Engineer: How does a binder grip a surface where hydrophobic side chains lie among lysines, arginines and acids? It has to cover the greasy parts without stranding a charge. The target is the large ribosomal subunit protein bL12 C-terminal domain-containing protein from Nocardia, possibly just one domain of it.

Its sequence is: MFGDRNLERRIDLLNYKLDLIIKHLGIQDADAVVLNKSSGSYSVDLTEVGELMAQGKKIQAIKRYRELTGLGLKDAKDAVETRWR

The starting minibinder, of 92 residues, is: PSKEEKIANMKEVISIAEKLLSGKENPTDEQIDSYIEILEAIEDEDIAFWVDELISLLYLLKEADGVMSERIKGDMEAVVSGLNEMIAELEA

Analyst: Every structure and change in binding here comes from computation, and none from laboratory measurement. The binder meets the target with its third and fourth helices, and each trial modifies the running best, initially this starting design.

Engineer: How does binding shift, if at all, with D52P?

Analyst: It shifts downward in the prediction. Binder Asp52, in helix 3, forms a salt bridge with target Arg5, while the proline variant has no reliable placement. Proline removes the charge and lacks the backbone NH that a helix uses for hydrogen bonding, so a distorted helix is a plausible cause.

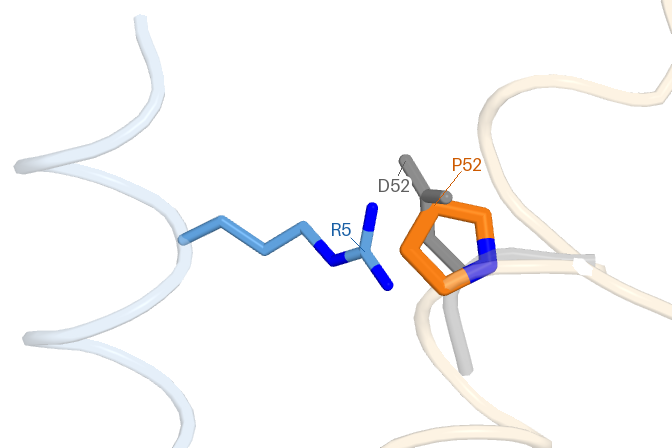
D52P is shown beside target Arg5, with the old side chain gray, the new one orange and target residues blue. The close-ups each come from a single predicted structure, whose polar contacts are dashed; some don't hold up in repeat predictions, and the text doesn't count them.

Engineer: Any binding benefit from D75A?

Analyst: None. It's a large predicted liability. Binder Asp75, in helix 4, rests against target Gly72 and Leu73 and hydrogen bonds to the backbone of Leu73 and Lys74. Alanine's methyl group cannot make those bonds, which may be why the variant's position on the target becomes uncertain.

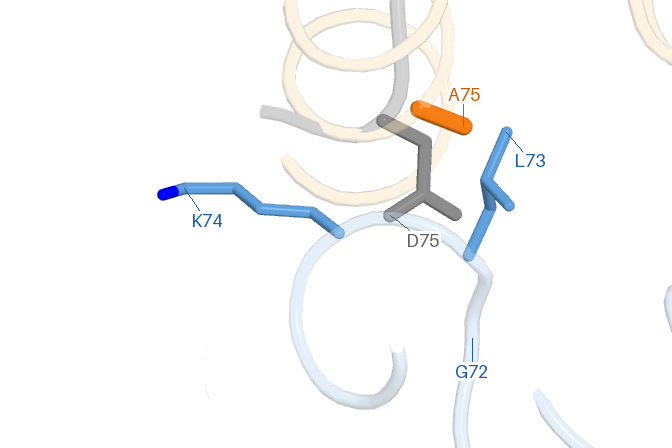
D75A is shown with target Gly72, Leu73 and Lys74.

Engineer: What does M86F do to the strength of the complex?

Analyst: It's predicted to weaken it. Binder Met86, in helix 4, only grazes target Ile59, and no dependable arrangement emerges with phenylalanine. A rigid ring may fit poorly where a flexible chain sits, but so faint a contact doesn't explain the loss.

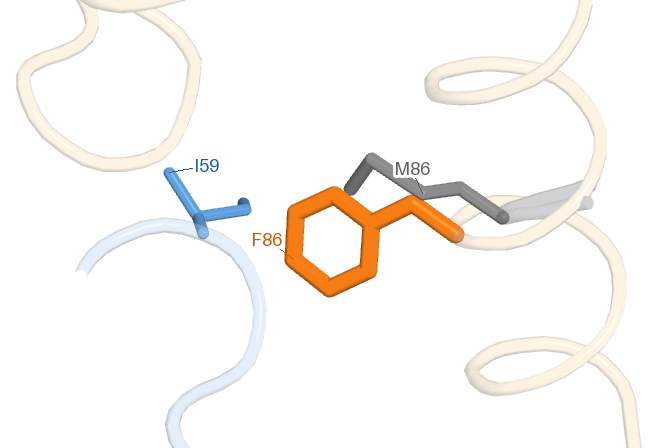
M86F is shown with target Ile59.

Engineer: Is binding gained or reduced with L60M?

Analyst: Gained, as modelled, and this becomes the running best. Binder Leu60, in helix 3, lies against target Leu13, whereas methionine meets target Asp12 and Tyr16. Its longer, unbranched chain probably reaches the tyrosine more easily, and sulfur often sits favorably beside an aromatic ring.

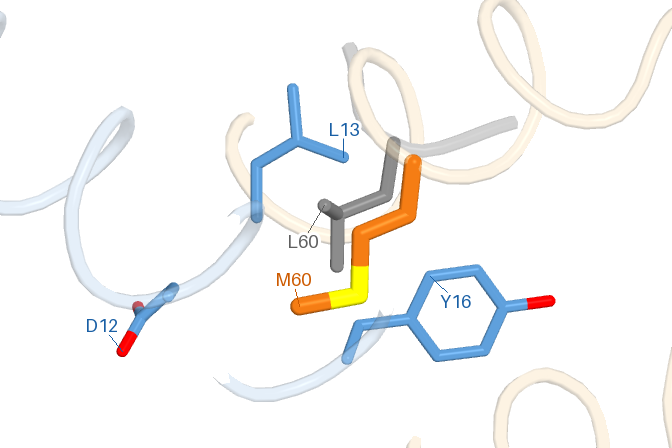
L60M is shown with target Asp12, Leu13 and Tyr16.

Engineer: With that methionine in place, does binding shift with E53N?

Analyst: Predicted binding doesn't notably shift, so the glutamate stays. Binder Glu53, in helix 3, touches target Leu73 and forms a salt bridge with Arg66, but also lies near the target's negative Asp12. Asparagine keeps the Leu73 contact and hydrogen bonds to Arg66. Giving up an attraction and a repulsion together may come out even.

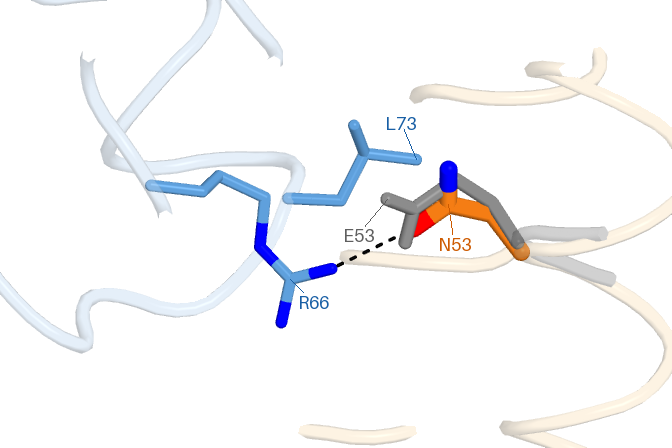
E53N is shown with target Arg66 and Leu73.

Engineer: Is there any benefit from E53L+E85Q?

Analyst: No, the pair is a severe computed liability, with no trustworthy bound arrangement. Leucine at binder position 53 offers target Arg66 no polar partner. In helix 4, glutamine removes the charge that binder Glu85 uses to bridge target Lys58 and Lys77, though it should also ease repulsion from target Glu81. Either replacement, or both, could be responsible.

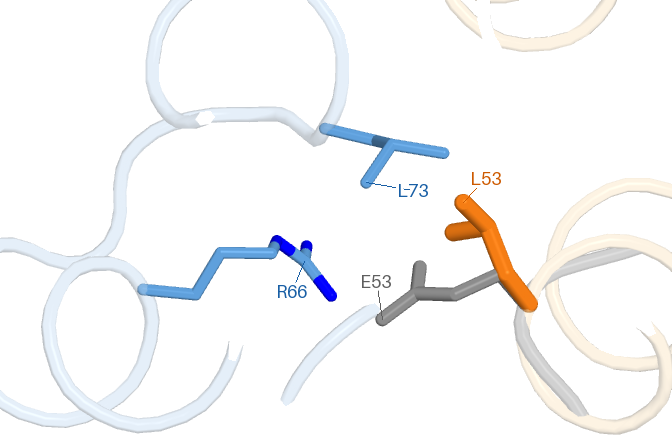
E53L is shown with target Arg66 and Leu73, the variant laid onto the earlier design's pose.

Engineer: What does D52W do to the complex's strength?

Analyst: Nothing notable in the prediction, and it isn't kept. The salt bridge to target Arg5 gives way to tryptophan lying against Arg5 and Asn6. Elsewhere, binder Glu45 pairs with Arg5 and binder Glu63 meets target Lys17, perhaps compensating. Since the aspartate can be replaced, proline's penalty looks more like a backbone effect.

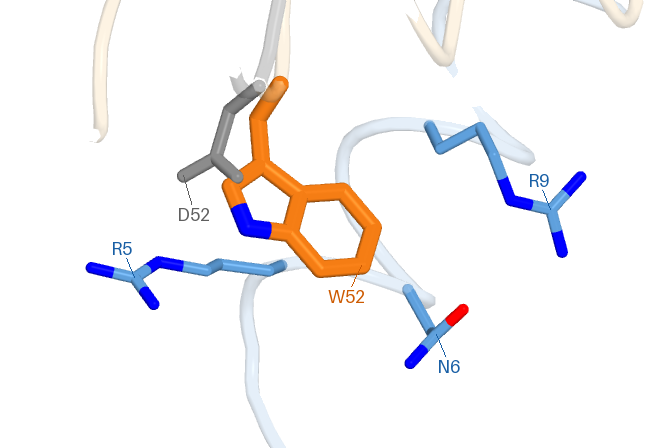
D52W is shown with target Arg5, Asn6 and Arg9.

Engineer: Is binding gained or reduced with D75I?

Analyst: Greatly reduced, by the prediction, and the binder has no clear seat on the target. Isoleucine could in principle pack against target Leu73, but it cannot reproduce the hydrogen bonds from binder Asp75 to the target backbone. Hydrophobic bulk appears to be no substitute.

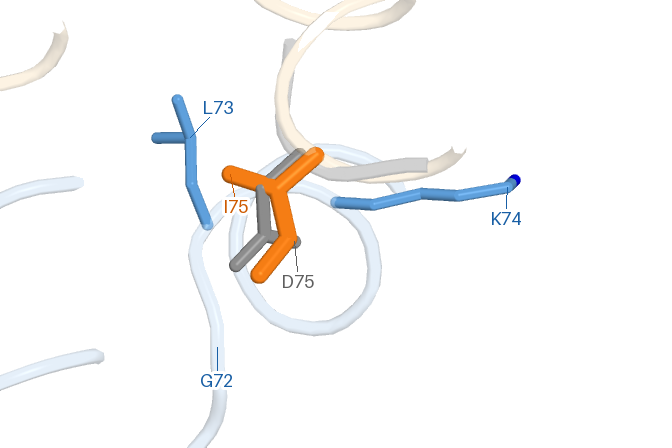
D75I is shown with target Gly72, Leu73 and Lys74, the variant laid onto the earlier design's pose.

Engineer: Can you tell me how binding shifts with S69D?

Analyst: It shifts upward in the model, so the replacement joins L60M in the running best. Binder Ser69, in a loop, just brushes target Tyr16. Aspartate sits against that tyrosine and hydrogen bonds to it. A carboxylate reaches farther than serine's hydroxyl and is a good acceptor for a phenol, which likely explains the gain.

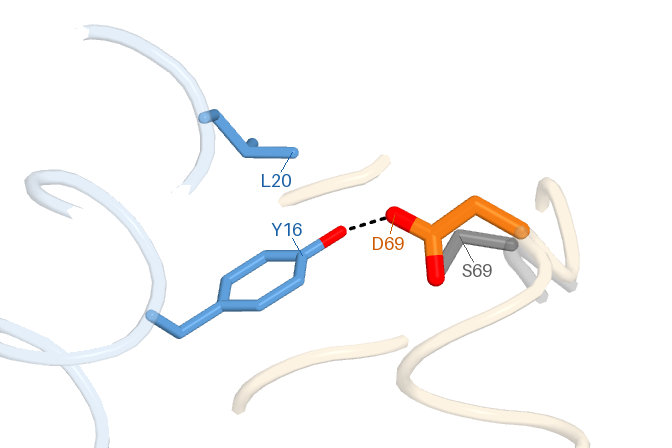
S69D is shown with target Tyr16 and Leu20.

Engineer: Any binding benefit from E53N+E63F?

Analyst: Yes, a predicted benefit, and both are carried forward. Binder Asn53 again trades the salt bridge with target Arg66 for a hydrogen bond. Binder Glu63, in helix 3, touches target Leu13 and pairs with Lys17. Phenylalanine loses that charge pairing but touches both residues and adds target Tyr16. E53N alone is neutral on an earlier design, which points to the ring's broader packing, although E63F is never assessed by itself.

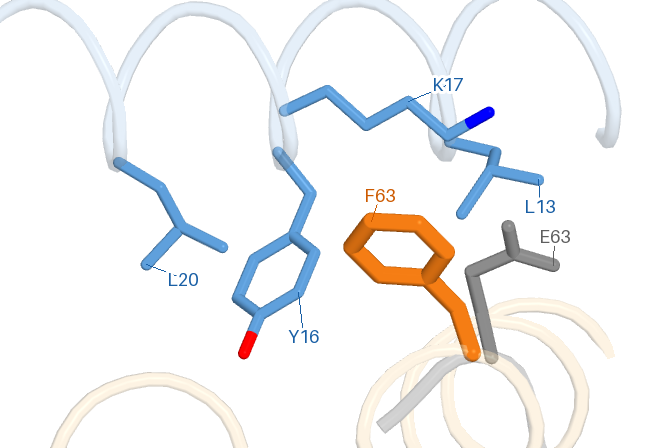
E63F is shown with target Leu13, Tyr16, Lys17 and Leu20.

Engineer: How does S22A affect the strength of the complex?

Analyst: No notable effect is predicted, so the serine stays. Binder position 22 is in helix 1, where neither side chain has a lasting contact with the target. A salt bridge between binder Asp52 and target Arg9 disappears in this variant, at no evident cost.

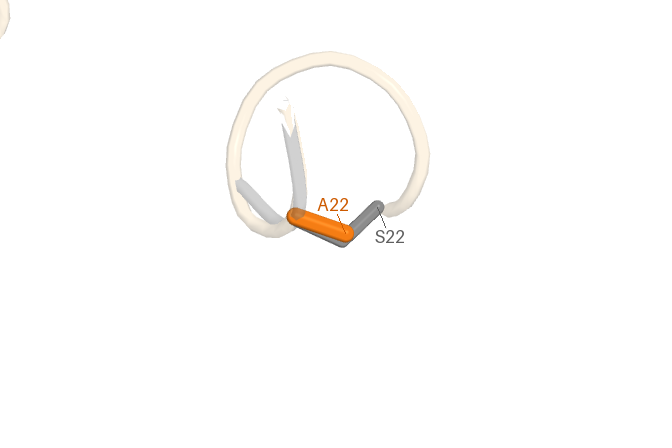
S22A is shown, with no target residue close enough to draw.

Engineer: Does L58S gain or lose binding?

Analyst: Neither; computed binding is about unchanged, and the leucine stays. Although binder position 58 belongs to helix 3, neither leucine nor serine engages the target steadily there. That doesn't establish whether the binder's own fold is equally stable with serine.

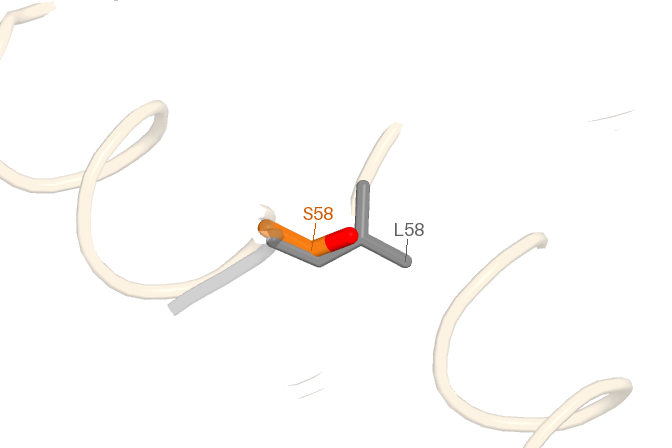
L58S is shown, with no target residue near enough to appear.

Engineer: Which way does binding shift, if at all, with D75Y?

Analyst: Sharply downward in the prediction, leaving no credible docking. Tyrosine can hydrogen bond, but its hydroxyl sits at the far end of a large ring. It probably cannot meet the backbone of target Leu73 and Lys74 at the short range that suits binder Asp75.

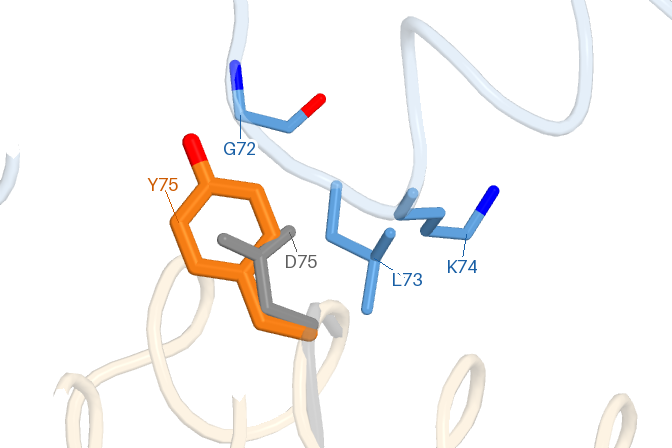
D75Y is shown with target Gly72, Leu73 and Lys74, the variant laid onto the earlier design's pose.

Engineer: Does S81E bring any benefit?

Analyst: No benefit and no harm are predicted, so it isn't kept. Binder Ser81, in helix 4, scarcely reaches target Lys77, while glutamate forms a salt bridge with it. That lysine already pairs with binder Glu85, and another partner may not repay the cost of shedding water.

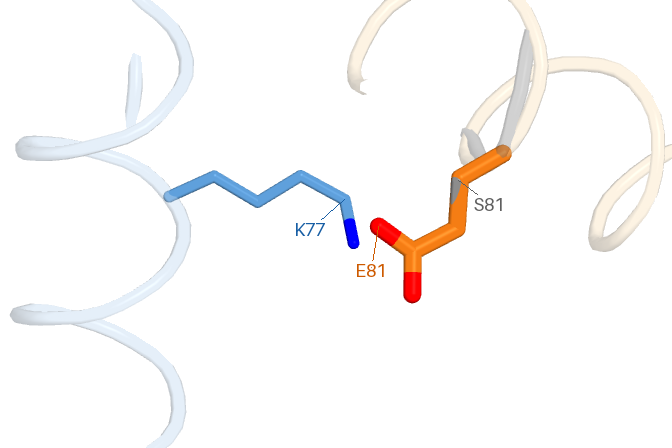
S81E is shown with target Lys77.

Engineer: What does D75F do to the strength of the complex?

Analyst: It weakens it greatly, as modelled, and the binder's placement is again unresolved. Phenylalanine has no side-chain acceptor for the backbone of target Leu73 and Lys74, and its ring may crowd the close approach to target Gly72.

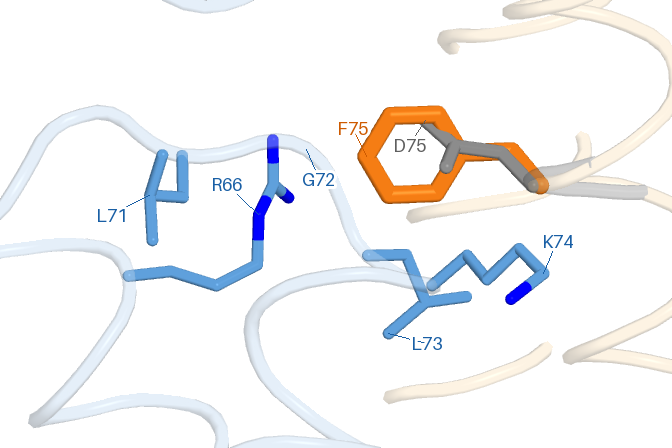
D75F is shown with target Arg66, Leu71, Gly72, Leu73 and Lys74, the variant laid onto the earlier design's pose.

Engineer: Is binding gained or reduced with Y59E?

Analyst: Neither, in the prediction, and the tyrosine stays. At binder position 59 in helix 3, both side chains only skim target Arg9 and Leu13. Glutamate makes no salt bridge with that arginine, so merely placing an opposite charge nearby seems insufficient.

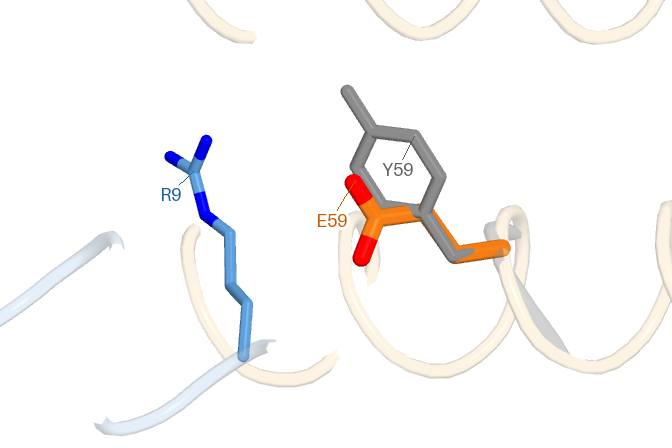
Y59E is shown with target Arg9.

Engineer: Which design is best overall?

Analyst: The one carrying E53N+L60M+E63F+S69D. Its predicted binding is far better than the starting design's, and its interface is modelled with confidence.

Its sequence is: PSKEEKIANMKEVISIAEKLLSGKENPTDEQIDSYIEILEAIEDEDIAFWVDNLISLLYMLKFADGVMDERIKGDMEAVVSGLNEMIAELEA

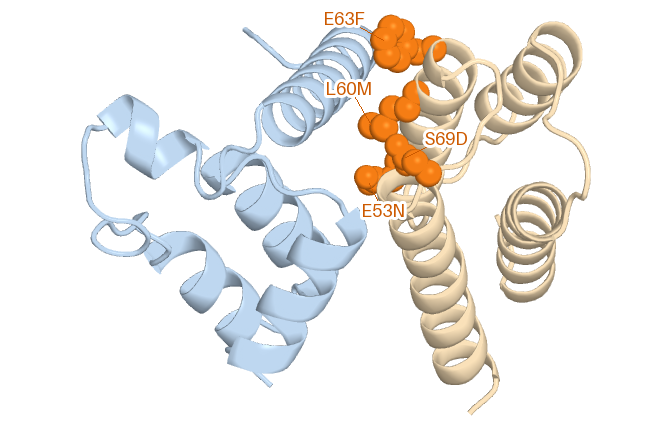
The whole final complex is shown with the target pale blue, the binder pale orange and the side chains that differ from the start as orange spheres.

Engineer: So what does this target want from a binder?

Analyst: Most clearly, the predictions favor aspartate at binder position 75, a short acceptor facing the backbone of target Leu73 and Lys74. Around it, binder Phe49, Trp50 and Ala78 cover target Leu73, though no trial probes them.

The predicted gains gather around target Tyr16, with a flexible methionine at binder position 60, an accepting aspartate at 69 and, probably, an aromatic ring at 63. Binder position 53 suits a polar partner for target Arg66, either glutamate or asparagine, and binder Glu85 supplies an acid for target Lys58 and Lys77.

The predictions argue against alanine, isoleucine or aromatic rings at binder position 75, proline at 52, phenylalanine at 86, and E53L+E85Q together. They give no reward for extra acids at binder positions 59 and 81, favoring instead preserved hydrogen bonds to the target backbone and closer contact around its Tyr16.